The target is a CASTOR ACT domain-containing protein from Ustilaginaceae.

Target sequence: MQADSDINDRQAAREWQSRKSTYPNLDVLIQPDKYLLARLPPSSSIPPSILKLLSTPTDSRGKPLFCTVSRTHNELSILVSTSVERSWNDLKAELEAAVAKGEDDGHGVDGPWRAFRIRGPMQFHLVGVLLEFSKCLAQRGISIFAVSTWDTDYICVKQSDFDNACKALEQDGWKVLDQAD

Starting minibinder sequence: GIEVEVNVWEEDGRRVYEIIIYNEDTGEIHAVVEIYISDPNRELDIRGTAHQLPNGRIQVTLMFERRRRH

The two are predicted to dock like this:
């Protein structure tokens, strides 16, 4: 039982920061797909294609897709992947149409993004891992969008920044790998 | 609940962004990072939310974006 979270968290934080590459759970796995990020007004309806994707988790060819939707007081945020070129264009056009009906104060569709997944599972609550990862990229002027799931973290960068992001992570001691089949 | 706080100041000619994830009810700090930006023209918009899952993991959403001119 990992009941002593305060002591274990502090000790784990110090240990992993100096030896990132020795912890397989901290391996940085390059995701193969491209992602779209959309920010809609907080009162927006979820676009129909996003609702369909949440209920049917694959594209028209049966490939699994990533989709997360978050509604807060300030926005309806959507991060979604696709590997099918035609569905990418249709999805992007739908999201852009939904944004055009709202206000333009920071709303929009942005992409393509590439994603890194921390291998995980995160066996203890080390939120500092996500922060240190993000710090590495932000200090190099690389914009990020990051989201945690139950088991791990996904960190997205603009496709145009992808090569620089990989270099920055390697220079900071992270082990960056292509995702294996 | 768990909060994400962002503090910004200048230090030795660099802009510093401090991100703190903490329990606002107990004051417990779960993570802190300081991000130093030496380029005076690079300003960041930083947004985040956090909450703690039943297994103790803190689930976080973060966005670091270069500020655009209006």
């Amino acid at each position: 039982m990992q009941a002593d979270s305060d002591i274990n968290d502090r000790q784990a934080a110090r240990e992993w920061q100096s030896r990132k590459s020795t912890y397989p759970n901290l391996d940085v796995l390059i995701q193969p797909d491209k992602y779209l990020l959309a920010r809609l007004p907080p009162s927006s309806s979820i676009p129909p294609s996003i609702l369909k994707l949440l209920s049917t988790p694959t594209d028209s060819r049966g490939k699994p897709l990533f989709c997360t939707v978050s509604r807060t007081h300030n926005e309806l945020s959507i991060l979604v992947s696709t590997s099918v070129e035609r569905s990418w264009n249709d999805l992007k056009a739908e999201l852009e149409a939904a944004v055009a009906k709202g206000e333009d104060d920071g709303h929009g569709v942005d992409g393509p993004w590439r994603a890194f997944r921390i291998r995980g599972p995160m066996q203890f609550h080390l939120v500092g891992v996500l922060l240190e990862f993000s710090k590495c990229l932000a200090q190099r002027g690389i914009s990020i969008f990051a989201v945690s799931t139950w088991d791990t973290d996904y960190i997205c960068v603009k496709q145009s920044d992808f090569d620089n992001a990989c270099k920055a992570l390697e220079q900071d001691g992270w082990k960056v790998l292509d995702q294996a089949d | 609940g768990i909060e994400v706080e962002v503090n910004v100041w200048e230090e030795d000619g660099r802009r510093v962004y401090e991100i703190i994830i903490y329990n606002e009810d107990t004051g417990e700090i779960h993570a802190v990072v300081e991000i130093y930006i030496s380029d005076p023209n690079r300003e960041l918009d930083i947004r985040g939310t956090a909450h703690q899952l039943p297994n103790g993991r803190i689930q976080v959403t973060l966005m670091f974006e270069r500020r655009r001119r209006h």

However plausible they seem, the structures and binding effects described here are computed predictions, not measurements.

What happens when A31, on the binder's third strand, takes the edit A31→I?

Result: Predicted affinity falls. The alanine only grazes target V127, G128 and L131, and with isoleucine the binder can no longer be placed reliably on the target. There may be too little room for a branched side chain against this target helix. The starting sequence remains the working design.

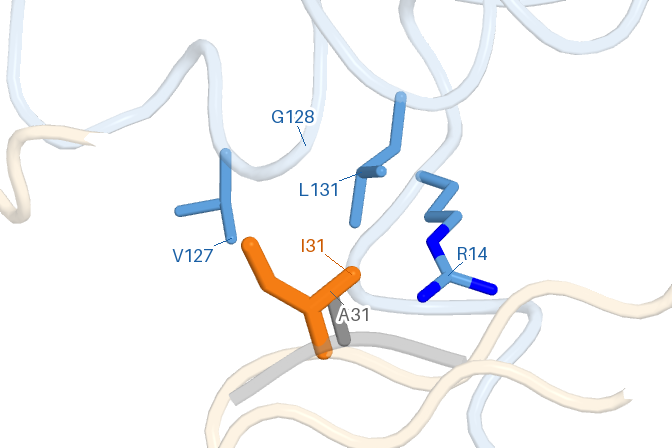
A31→I beside target V127, G128 and L131, with the old side chain in gray, the new one in orange and target residues in blue. These views use one predicted model apiece and draw its polar contacts as dashes; some don't hold up in repeat predictions, and the text doesn't count them.

How does a design with Q59→R, on the binder's fifth strand, compare?

Result: Predicted affinity holds about level. Glutamine and arginine both rest against target S148 and hydrogen-bond to its backbone, so the added length and charge seem to bring nothing useful. The working design keeps Q59.

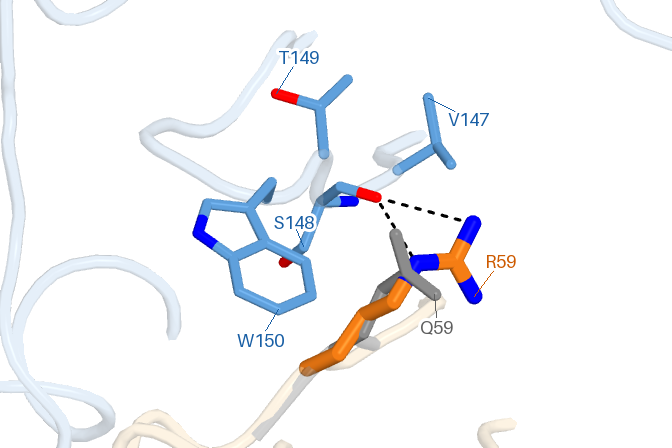
Q59→R with target V147, S148, T149 and W150.

What does V60→N do at the next position along that strand?

Result: It lowers predicted affinity, and V60 stays. Valine sits against target L130 while its backbone pairs with that of target S148. The asparagine design gives no dependable bound structure, so its contacts are unknown, but a polar amide is probably a poor neighbor for leucine's hydrocarbon side chain.

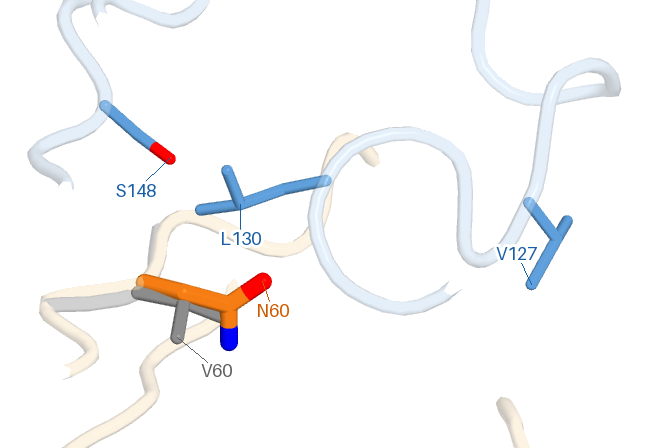
V60→N with target V127, L130 and S148.

How does the binder respond to A31→Q on its third strand?

Result: Predicted affinity falls, so alanine is retained. Its light touch on target V127, G128 and L131 gives way to an uncertain binding arrangement. Since a polar and a nonpolar replacement both do worse, their shared extra bulk is the likelier cause.

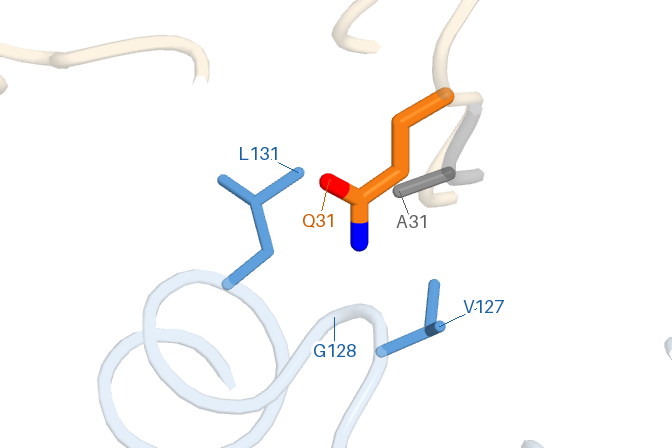
A31→Q with target V127, G128 and L131.

What is the effect of E28→N, which removes a negative charge from a binder loop?

Result: There is little change in predicted affinity. Neither glutamate nor asparagine keeps a lasting contact with the target, which suggests that this charge matters little to the interface. The edit is not carried forward.

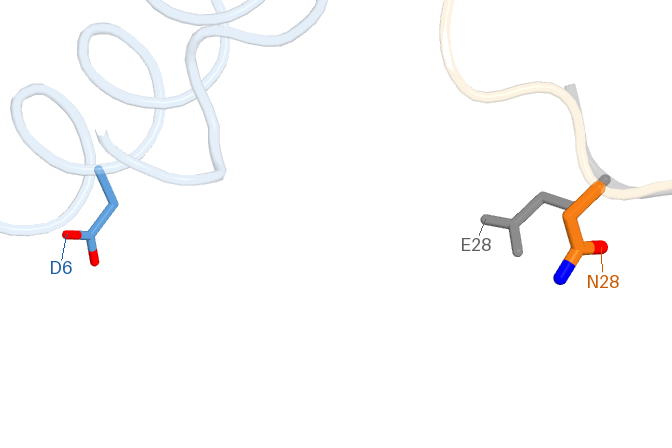
E28→N with target D6.

How does a design fare with V33→Y on the binder's third strand?

Result: Its predicted affinity falls. Valine lies against target L131 and K135, one helical turn apart, whereas the tyrosine design has no clearly defined position on the target. The large ring plausibly cannot fit where strand meets helix. The working design keeps V33.

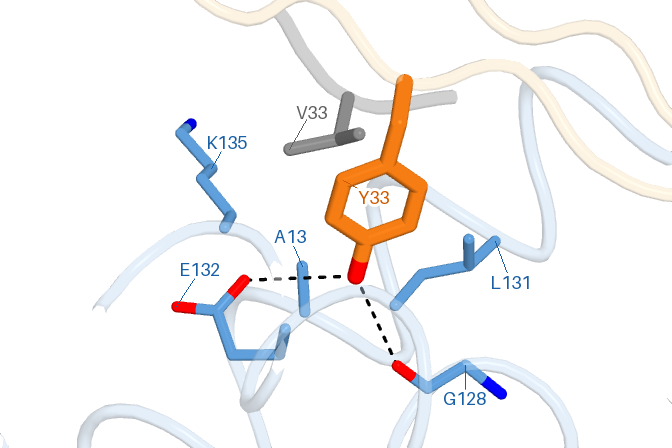
V33→Y with target G128, L131, E132 and K135.

What follows from R66→V, on the fifth strand near the binder's C terminus?

Result: Predicted affinity rises sharply. Arginine only brushes target G141 and S143, while valine settles against target G141 and I142, and its backbone hydrogen-bonds to target S143. A compact residue that favors strand geometry may let this stretch lie closer to the target loop than a long, charged one does. Elsewhere, binder R57 gains packing against target W150, while binder L62 loses contact with target L130 and binder F64 with target A138. The edit enters the working design.

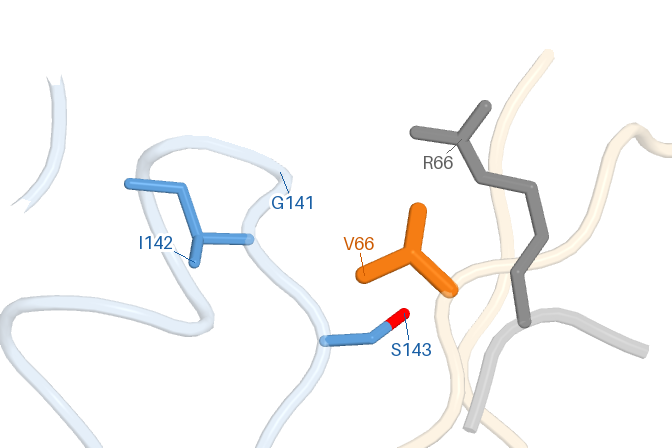
R66→V with target G141, I142 and S143.

With binder V66 in place, what does F64→I on the same strand do?

Result: Predicted affinity rises. Phenylalanine contacts target S134 and I144; isoleucine contacts target A138 and I144 and preserves the backbone pairing with I144. Binder L62 also comes to rest against target I144. The smaller, branched side chain appears to fit better into this nonpolar spot between a target helix and strand. The working design now carries both R66→V and F64→I.

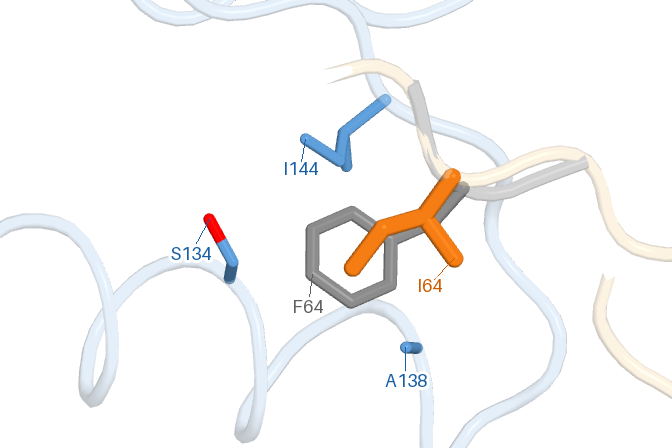
F64→I with target S134, A138 and I144.

How does I64→K, at that same binder position, compare with the working design?

Result: Predicted affinity falls steeply. Lysine keeps the packing and backbone pairing with target I144 and both touches and hydrogen-bonds to target S134, but it gives up target A138. Binder I19 and L44 also gain contacts, with target L131 and A138 respectively. The cost of partly burying a charge without an acidic partner probably outweighs these additions. I64 stays.

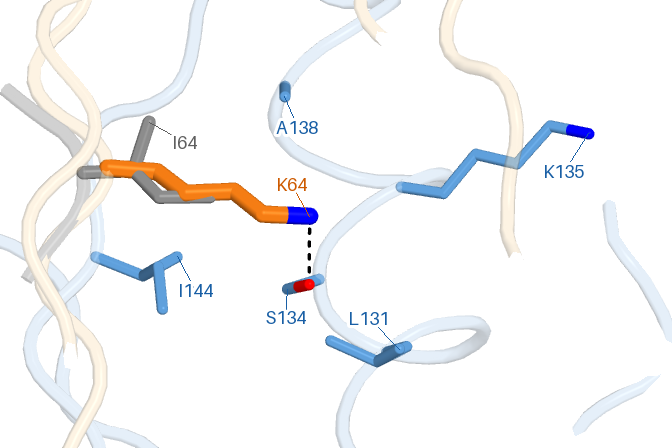
I64→K with target S134, A138 and I144.

What comes of T61→Q in the binder's fifth strand?

Result: Predicted affinity stays much the same. Like threonine, glutamine leans on target F145, and it adds a hydrogen bond to target S70, while binder Q59 gains one to the backbone of target T149. Such bonds may do little more than replace bonds to water. The working design keeps T61.

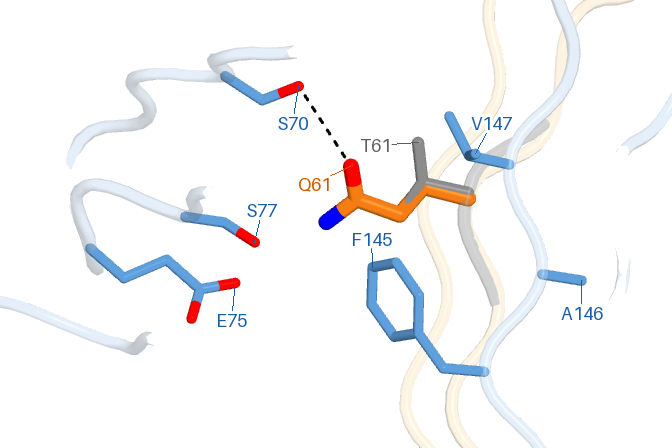
T61→Q with target S70, F145 and nearby residues.

What happens when E28→D shortens an acidic side chain in a binder loop?

Result: Predicted affinity scarcely moves, and the edit is left out. Aspartate, like glutamate and asparagine, makes no consistent contact with the target, so this position seems to lie outside the binding surface.

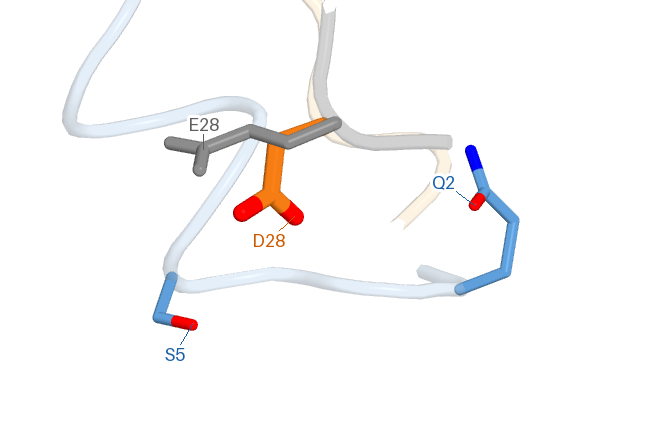
E28→D with target Q2 and S5.

How does V32→M, on the binder's third strand, affect the design?

Result: It leaves predicted affinity about where it was. Valine and methionine alike only skim target L131. Neighboring binder V33 trades its contact with target K135 for one with target E132, with no evident net benefit. V32 is retained.

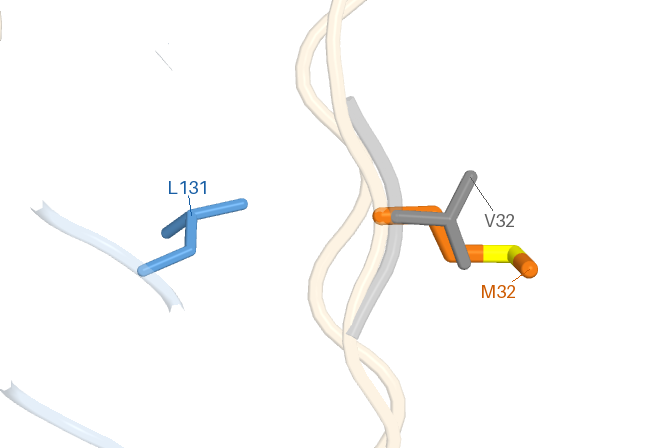
V32→M with target L131.

What does V60→L do on the binder's fifth strand?

Result: Predicted affinity is essentially unchanged. Leucine preserves valine's contact with target L130 and its backbone bonds to target S148. It also reaches target V127, while binder I21 loses touch with target L131. Set beside the asparagine design, this suggests that nonpolar character matters more here than exact size. The working design keeps V60.

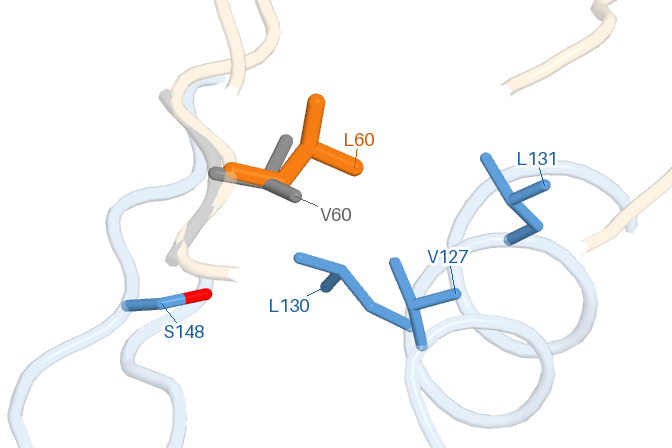
V60→L with target V127, L130, L131 and S148.

How does a design with M63→Y, further along that strand, perform?

Result: Its predicted affinity roughly matches that of the working design. Methionine touches target W113 and F145, and tyrosine touches only F145. Either a flexible nonpolar chain or an aromatic ring seems able to cover that phenylalanine. M63 stays.

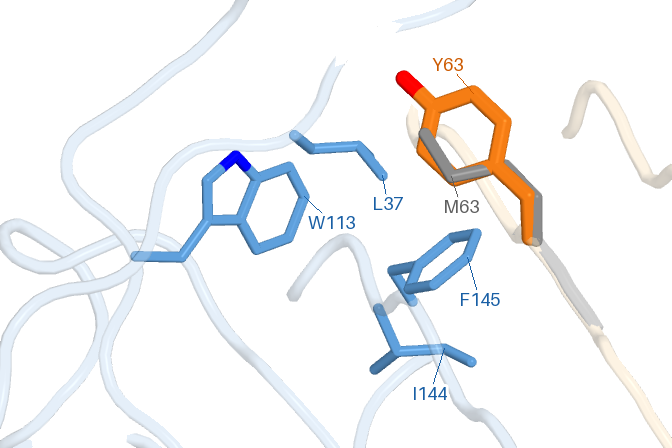
M63→Y with target L37, W113, I144 and F145.

What is the effect of I35→Y on the binder's third strand?

Result: Predicted affinity falls. Isoleucine nestles against target K135 and A138. Tyrosine keeps both, adds target S134 and hydrogen-bonds to the backbone of target L131 and K135. However, binder A31 loses its contact with target V127, and binder V33 its contact with target K135. The ring may make its own contacts at the price of lifting its neighbors off the helix. The edit is dropped.

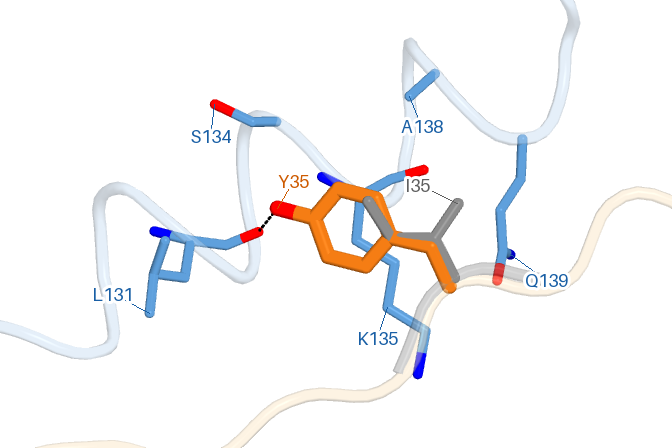
I35→Y with target L131, S134, K135 and A138.

What changes with E65→D in the binder's fifth strand?

Result: Predicted affinity remains similar. Glutamate has only a glancing contact with target S143, whereas the shorter aspartate hydrogen-bonds to it. Competition from water may explain why the bond brings no clear gain. The working design keeps E65.

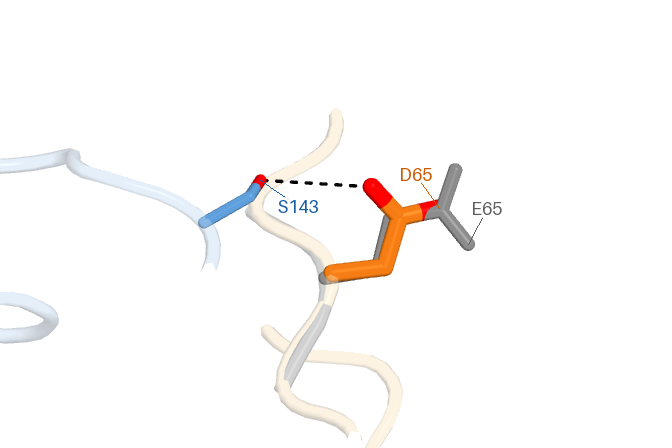
E65→D with target S143.

How does the design respond to G27→L in a binder loop?

Result: Predicted affinity holds roughly steady. Neither glycine nor leucine stays in contact with the target, and a new contact between binder I19 and target L131 makes no apparent difference. The edit is not adopted.

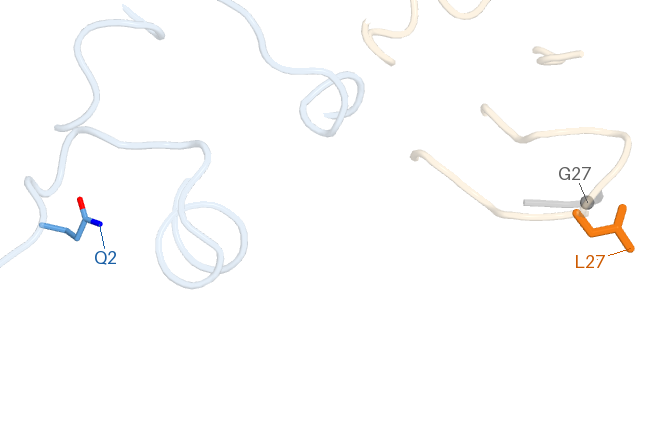
G27→L with target Q2.

The best design overall carries F64→I and R66→V. Its predicted affinity is far above that of the start, and its interface is modelled with confidence.

Final sequence: GIEVEVNVWEEDGRRVYEIIIYNEDTGEIHAVVEIYISDPNRELDIRGTAHQLPNGRIQVTLMIEVRRRH

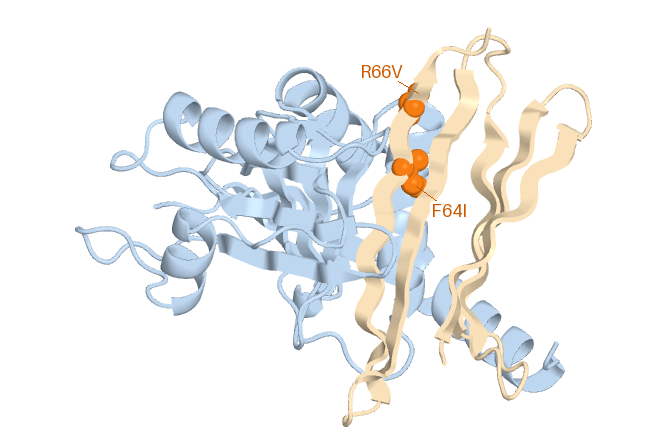
The whole final complex, with the target in pale blue, the binder in pale orange and the edited binder side chains I64 and V66 as orange spheres.

What does this target want from a binder? The predictions favor a strand that pairs with the target's own, through backbone hydrogen bonds from binder positions 60, 62 and 64 to target S148, A146 and I144. Along this binder strand they favor aliphatic side chains: valine or leucine at 60, isoleucine over phenylalanine at 64, and valine well over arginine at 66. Binder positions 61 and 63 cover target F145 and are tolerant, accepting threonine or glutamine at the first and methionine or tyrosine at the second.

A second binder strand lies against the target helix bearing L131, K135 and A138. Here the predictions favor a very small side chain at binder position 31 and modest nonpolar ones at 33 and 35. In the modelled complex, binder R57 also forms a salt bridge with target D153 and joins binder L53, P54 and N55 around target W150, although no edit tests those positions.

The predictions argue against extra bulk at binder position 31, tyrosine at 33 or 35, a polar amide at 60 and especially lysine at 64. Edits at binder loop positions 27 and 28 make little difference, and added side-chain hydrogen bonds do not by themselves raise predicted affinity in these designs. A close nonpolar fit that preserves the strand pairing appears to count for more.